The binder covers a largely helical surface of a CHRD domain-containing protein from an Acidobacteriota bacterium, where small and nonpolar residues lie among lysines and arginines. The starting design is a 63-residue minibinder that meets this surface with two helices. All structures and outcomes here come from computational prediction and assessment of the interface, not from measurement.

Target sequence: MSNKFRYLIRVITFSFIAGIGVSAQTSLPAAYTSSSGSYILTLNSAGSESIKVKVDGSFTINSAGNDDTVKGTLLLSLNEETRLKIAGQMQGGSQSVPANITRSDVIGHFVKGTSCPTIRLAVEPLDLKTGGIEGRTGRLIFEFHETRDQMAELFCVWTRQINARKSRRGVVAAINKLMLGSQQ

Starting binder sequence: SSALFAIIMFLFSAFLRNQNDKGMSPKERRRQFRMIVQLMEKFGDLEDREEEEEEERRRRRRR

Computed backbone of the complex, before any changes:
Amino acid sequence: MSNKFRYLIRVITFSFIAGIGVSAQTSLPAAYTSSSGSYILTLNSAGSESIKVKVDGSFTINSAGNDDTVKGTLLLSLNEETRLKIAGQMQGGSQSVPANITRSDVIGHFVKGTSCPTIRLAVEPLDLKTGGIEGRTGRLIFEFHETRDQMAELFCVWTRQINARKSRRGVVAAINKLMLGSQQ
Amino acid sequence: SSALFAIIMFLFSAFLRNQNDKGMSPKERRRQFRMIVQLMEKFGDLEDREEEEEEERRRRRRR
């Protein structure tokens, strides 16, 4: 079996190679980004009470885990009005309040029973530091809407297999492979 | 089962390399992708059946 299997793979690969270039292996990773949502961020500064501000947020998935988790990048964006409010209450100018707060290597968990056409991903509360200001999120829910692209379809398969309690190591490996490969 | 997983991942990796080729039409790219995804779902089902059959054999041997 092993030798015939390896021979068969080599024959199949040879049949595919006639049109394949060698340029694809070093391209930028593919990403899968949630729709933008609105979230509450609690901010603390020295000498004042905490304030709650509304921020726009999205989550970009960069890898999938065999433990049914994802790893990705959280982006929180503050509009000018919110930055001015924070600056006025925290004794700083609006330029001291960043417009964007990012956190890499954030773990996400699928909401139980989630599936297409809208996949919901939960991120547990996080502590954030930005510009001498400490912040904390609550539990964040990000929505990934069904689209026609390859990554969205793989996530639909993954969530269906999780909900069905089926083996999913194949789709997880495919997601990670697609995220590493060039999409061009 | 592990051989089948390796075949699927080989086919998917080859597809990913091939889809960046200027010679593949968008229709053919989508067709090949959907075929590979269907194989992934089918093989997930086959892996679960094999695990159930192995567990049943273990129960029978304990009798």

Each candidate alters the incumbent, the best binder so far, and its changes carry forward only if it takes that place. Residues belong to the binder unless identified as the target's.

The first candidate, S2L with M40S, is predicted to diminish binding greatly. In the incumbent, S2 grazes target R169 and M40 rests against target A174, whereas the candidate cannot be placed reliably. Losing a nonpolar side chain at position 40 is a plausible cause, though neither change is tested alone.

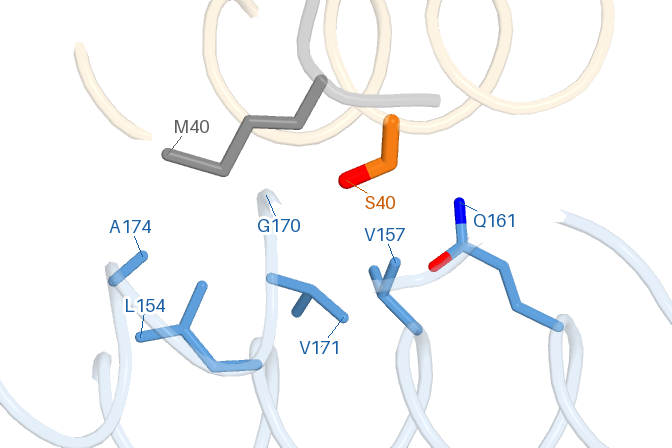
M40S is shown with target G170, V171 and A174, with the old side chain gray, the new one orange and target residues blue. Here and below, any dashes link polar atoms that lie close in one sampled model; some don't hold up in repeat predictions, and the text doesn't count them.

A3V with I7L leaves predicted binding essentially unchanged. Neither of these first-helix positions holds a consistent contact before or after, although the binder shifts and D45 settles against target K166.

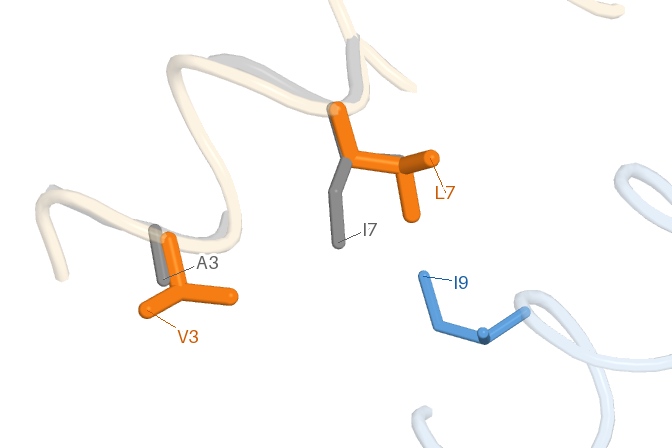
I7L and A3V are shown with target I9.

Combining A3G with F33G brings a large predicted loss. A3 has no lasting contact, but F33, in the second helix, lies against target Q150, E153 and L154. No dependable placement emerges for the candidate, perhaps because the ring is gone or because glycine destabilizes helices.

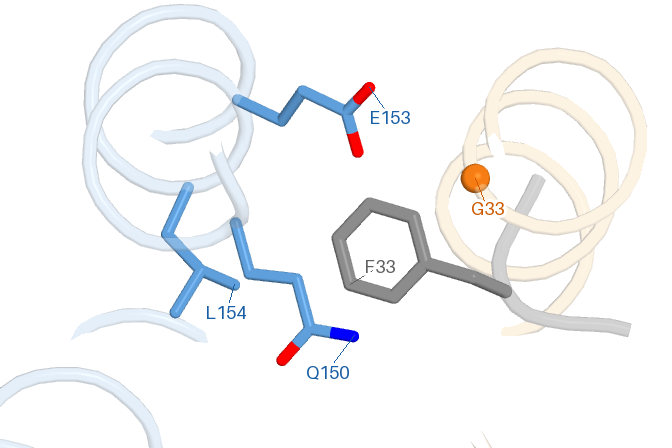
F33G appears beside target Q150, E153 and L154.

For F5I with V37T, the prediction is roughly neutral. F5 spans target R169, G170 and A173, while the smaller isoleucine keeps only target R169. In the second helix, T37 meets target V157 more fully than valine does. The binder shifts, and the contacts gained and lost may offset one another.

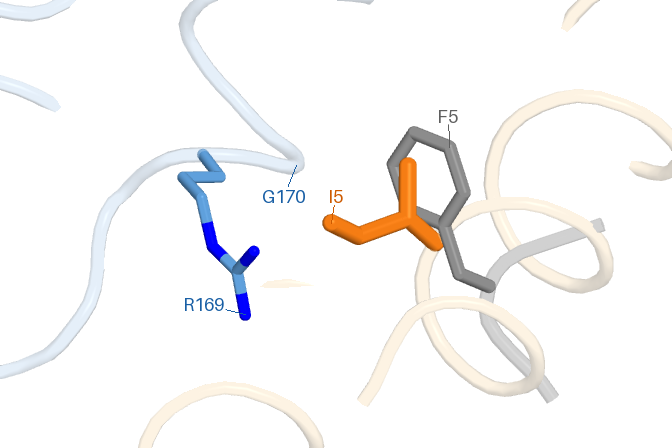
F5I is drawn with target R169 and G170.

L11M and R17H together make little difference to predicted binding. L11 brushes target I12 and F16, and R17 brushes target Q25. Neither replacement sustains a contact, suggesting that these marginal first-helix interactions contribute little.

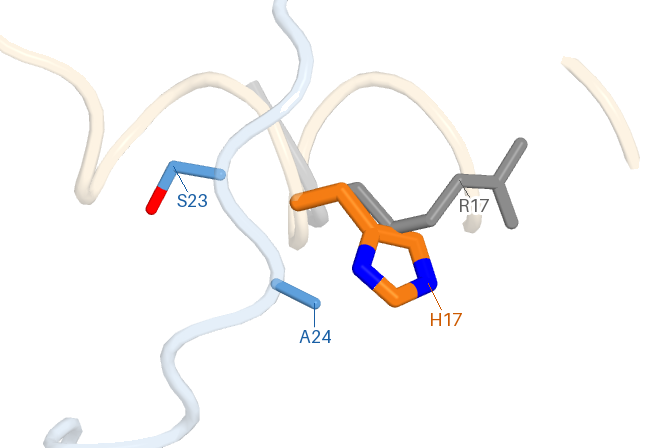
R17H is shown with target S23 and A24.

Q19S with E47D is predicted to diminish binding. The shorter serine loses the hydrogen bond that Q19 makes with target Q150, whereas D47 preserves both the hydrogen bond to target S167 and the salt bridge to target R169. Position 19 is thus the likelier cause, although other contacts also rearrange, with L16 leaving target K177.

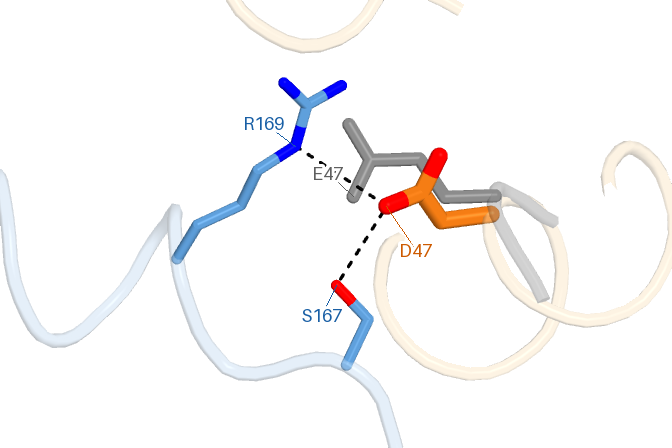
E47D appears with target S167 and R169.

F10V paired with F15M gives a predicted loss. Both first-helix rings only skim the target, F10 at target T13 and F15 at target Q150. V10 loses its contact and M15 keeps a faint one, while the binder shifts and A14 meets target F16. These small differences do not readily explain the result.

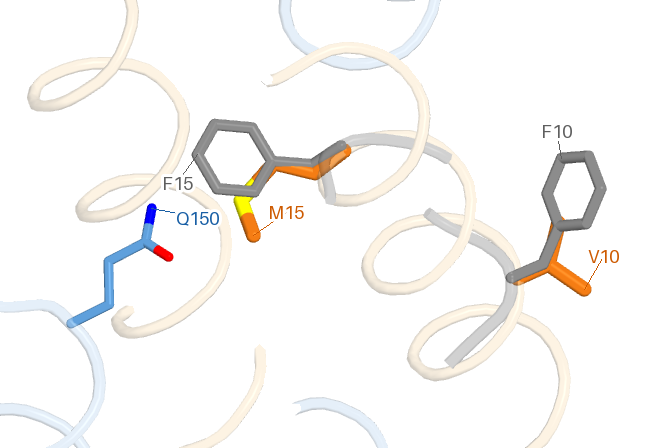
F15M and F10V are drawn with target Q150.

With N20F and R34Q, predicted binding stays about level. Loop position 20, previously without a stable partner, now grazes target T26, S27 and L28. Q34 hydrogen-bonds to target E153, which R34 only approaches. The binder moves and picks up other contacts, but also brings R49 near the like-charged target K4, possibly cancelling any benefit.

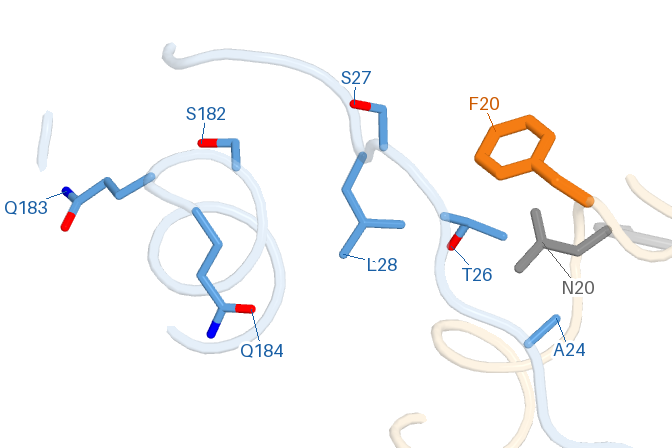
N20F is shown with target residues including T26, S27 and L28.

I36F with D48Y is predicted to boost binding. Position 36 has no consistent contact with either side chain. Farther along the second helix, D48 only skims target K166 and S167, whereas Y48 lies against target K166, as does D45 once the binder shifts. An aromatic ring can cover lysine's hydrocarbon stem, which may explain the gain, but a contribution from F36 cannot be excluded. This candidate becomes the incumbent.

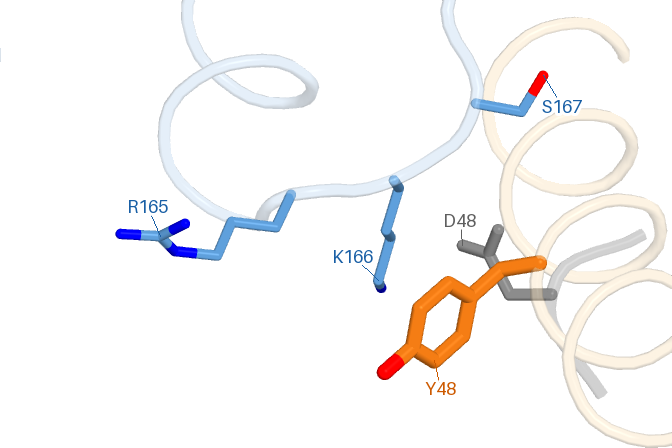
D48Y appears beside target R165, K166 and S167.

S13D with M40I yields a predicted gain. In the first helix, the hydrogen bond from S13 to target K177 gives way to a salt bridge and close packing by D13. M40 contacts target G170 and A174 and makes a backbone hydrogen bond to target Q161. After the binder shifts, I40 sits against target G170 and V171, and E41 makes that bond instead. Charge pairing and a compact nonpolar fit may both help, and the two changes join the incumbent together.

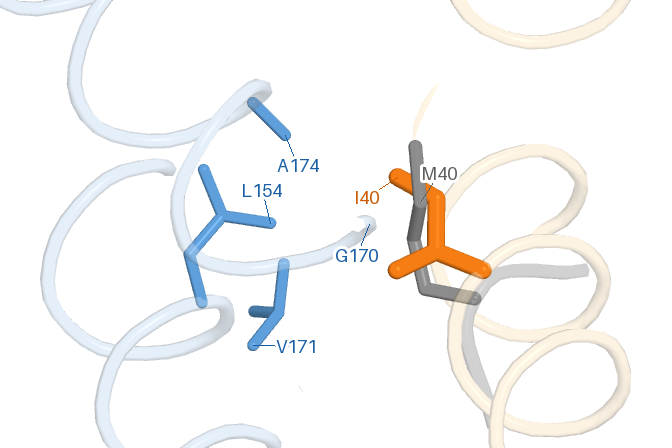
M40I is drawn with target L154, G170, V171 and A174.

N18Q with Q32T has no appreciable predicted effect. Position 18 stays at the margin, exchanging light contact with target I20, S23 and A24 for light contact with target G19 and I20. Position 32 engages nothing consistently in either form.

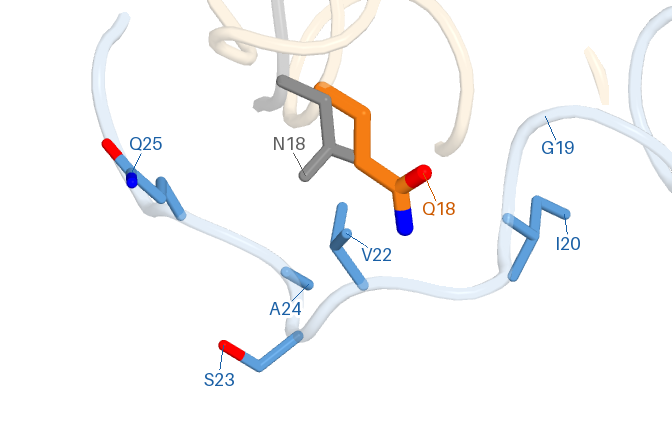
N18Q is shown with target G19, I20, S23 and A24.

F33L together with K42Y is predicted to diminish binding sharply. Leucine retains target Q150 but loses target E153 and L154, and the backbone bond from E41 to target Q161 disappears. Position 42 has no stable contact before or after. As with the glycine variant, the result suggests that this patch needs the breadth of the F33 ring.

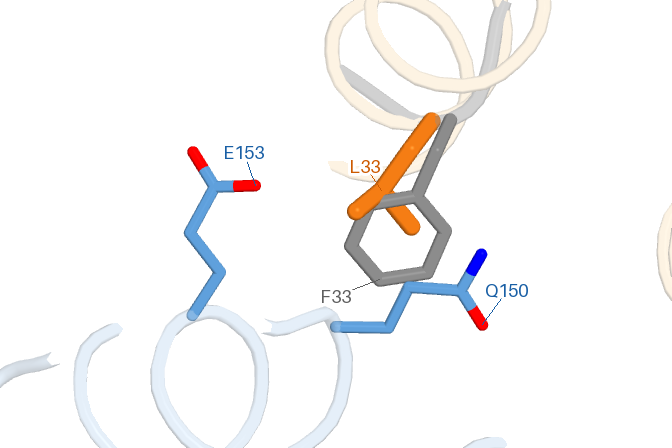
F33L appears with target Q150 and E153.

D21L and E41Y produce a predicted loss. Loop position 21 remains peripheral, near target S23. Y41 still lies against target V157, and it contacts and hydrogen-bonds to target R160, but glutamate's salt bridge with that arginine and the backbone bond to target Q161 are gone. A neutral ring seems a poor substitute for the negative charge.

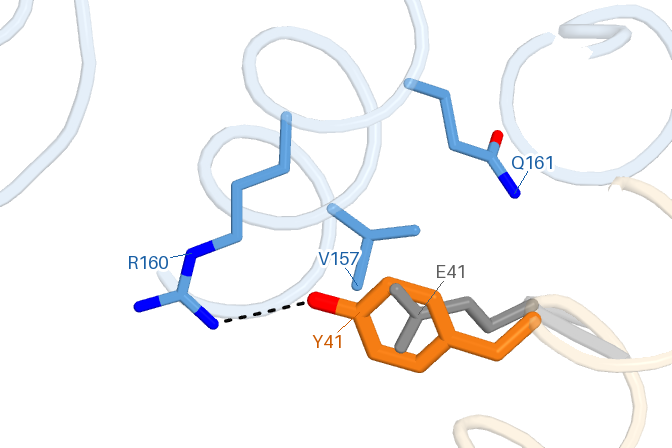
E41Y is drawn with target V157, R160 and Q161.

M9Y with F43Q is expected to diminish binding. Y9 keeps methionine's contacts with target A173 and K177 and adds a hydrogen bond to the lysine, but leaves target G170. Q43 only brushes target R169 and G170, which F43 covers, and E41 loses its backbone bond to target Q161. Poorer nonpolar coverage of the target glycine may be responsible.

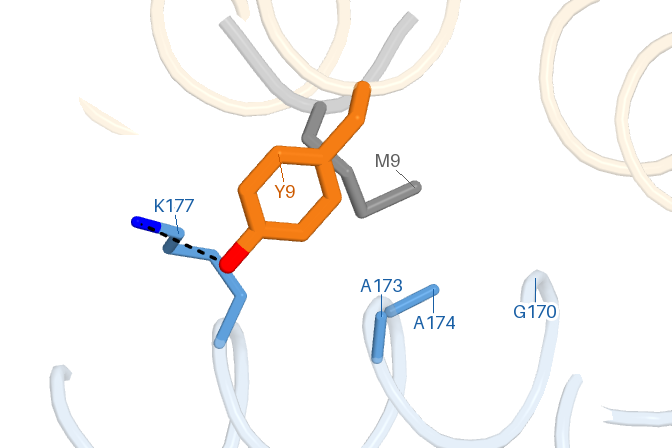
M9Y is shown with target G170, A173, A174 and K177.

For F12V with N20K, the predicted loss is large. V12 reaches the same target residues as F12, A174 and K177, while position 20 trades faint contact with target T26 and S27 for packing against target Q25. Some contacts form elsewhere, but F5 and M9 leave target G170, and D13 no longer lies closely against target K177. Valine may fill the space too poorly, although the lysine's effect is not separated.

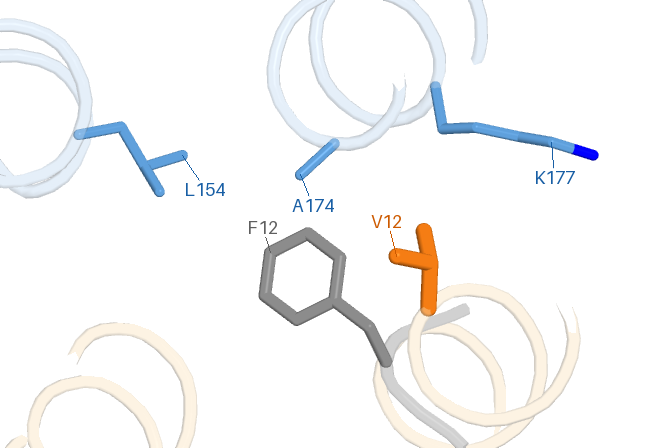
F12V appears with target L154, A174 and K177.

The best design overall carries S13D, I36F, M40I and D48Y. Its interface is modelled with confidence and shows a large predicted gain in binding over the start.

Final binder sequence: SSALFAIIMFLFDAFLRNQNDKGMSPKERRRQFRMFVQLIEKFGDLEYREEEEEEERRRRRRR

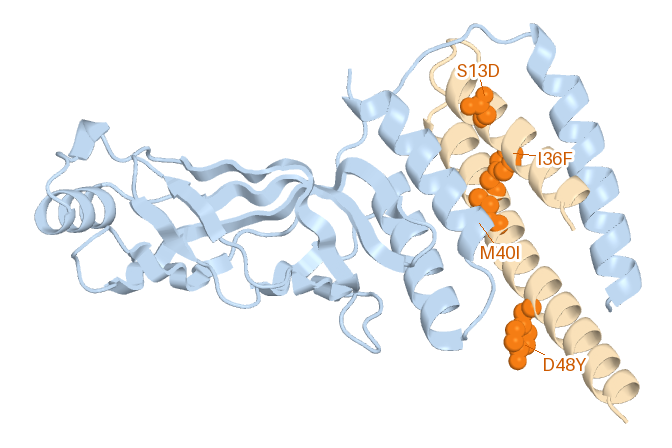
The final complex is shown with the target pale blue, the binder pale orange and side chains that differ from the start as orange spheres.

The predictions favor a nonpolar core over the target stretch from R169 to L178, supplied by F5, M9, F12 and L16 in the first helix and I40 and F43 in the second, with F33 covering target Q150, E153 and L154. Around it, they favor acidic side chains facing basic ones: D13 with target K177, E41 with target R160, D45 with target K166 and E47 with target R169. Y48 against target K166 and a hydrogen bond from Q19 to target Q150 round out this rim.

Because every change comes paired, lessons about single positions remain inferences. The predictions argue against smaller side chains at 12, 19 and 33, polar ones at 40 and 43, tyrosine at 9 and loss of the charge at 41. Marginal positions often tolerate substitution, but replacing F10 and F15 together is disfavored despite their light contacts.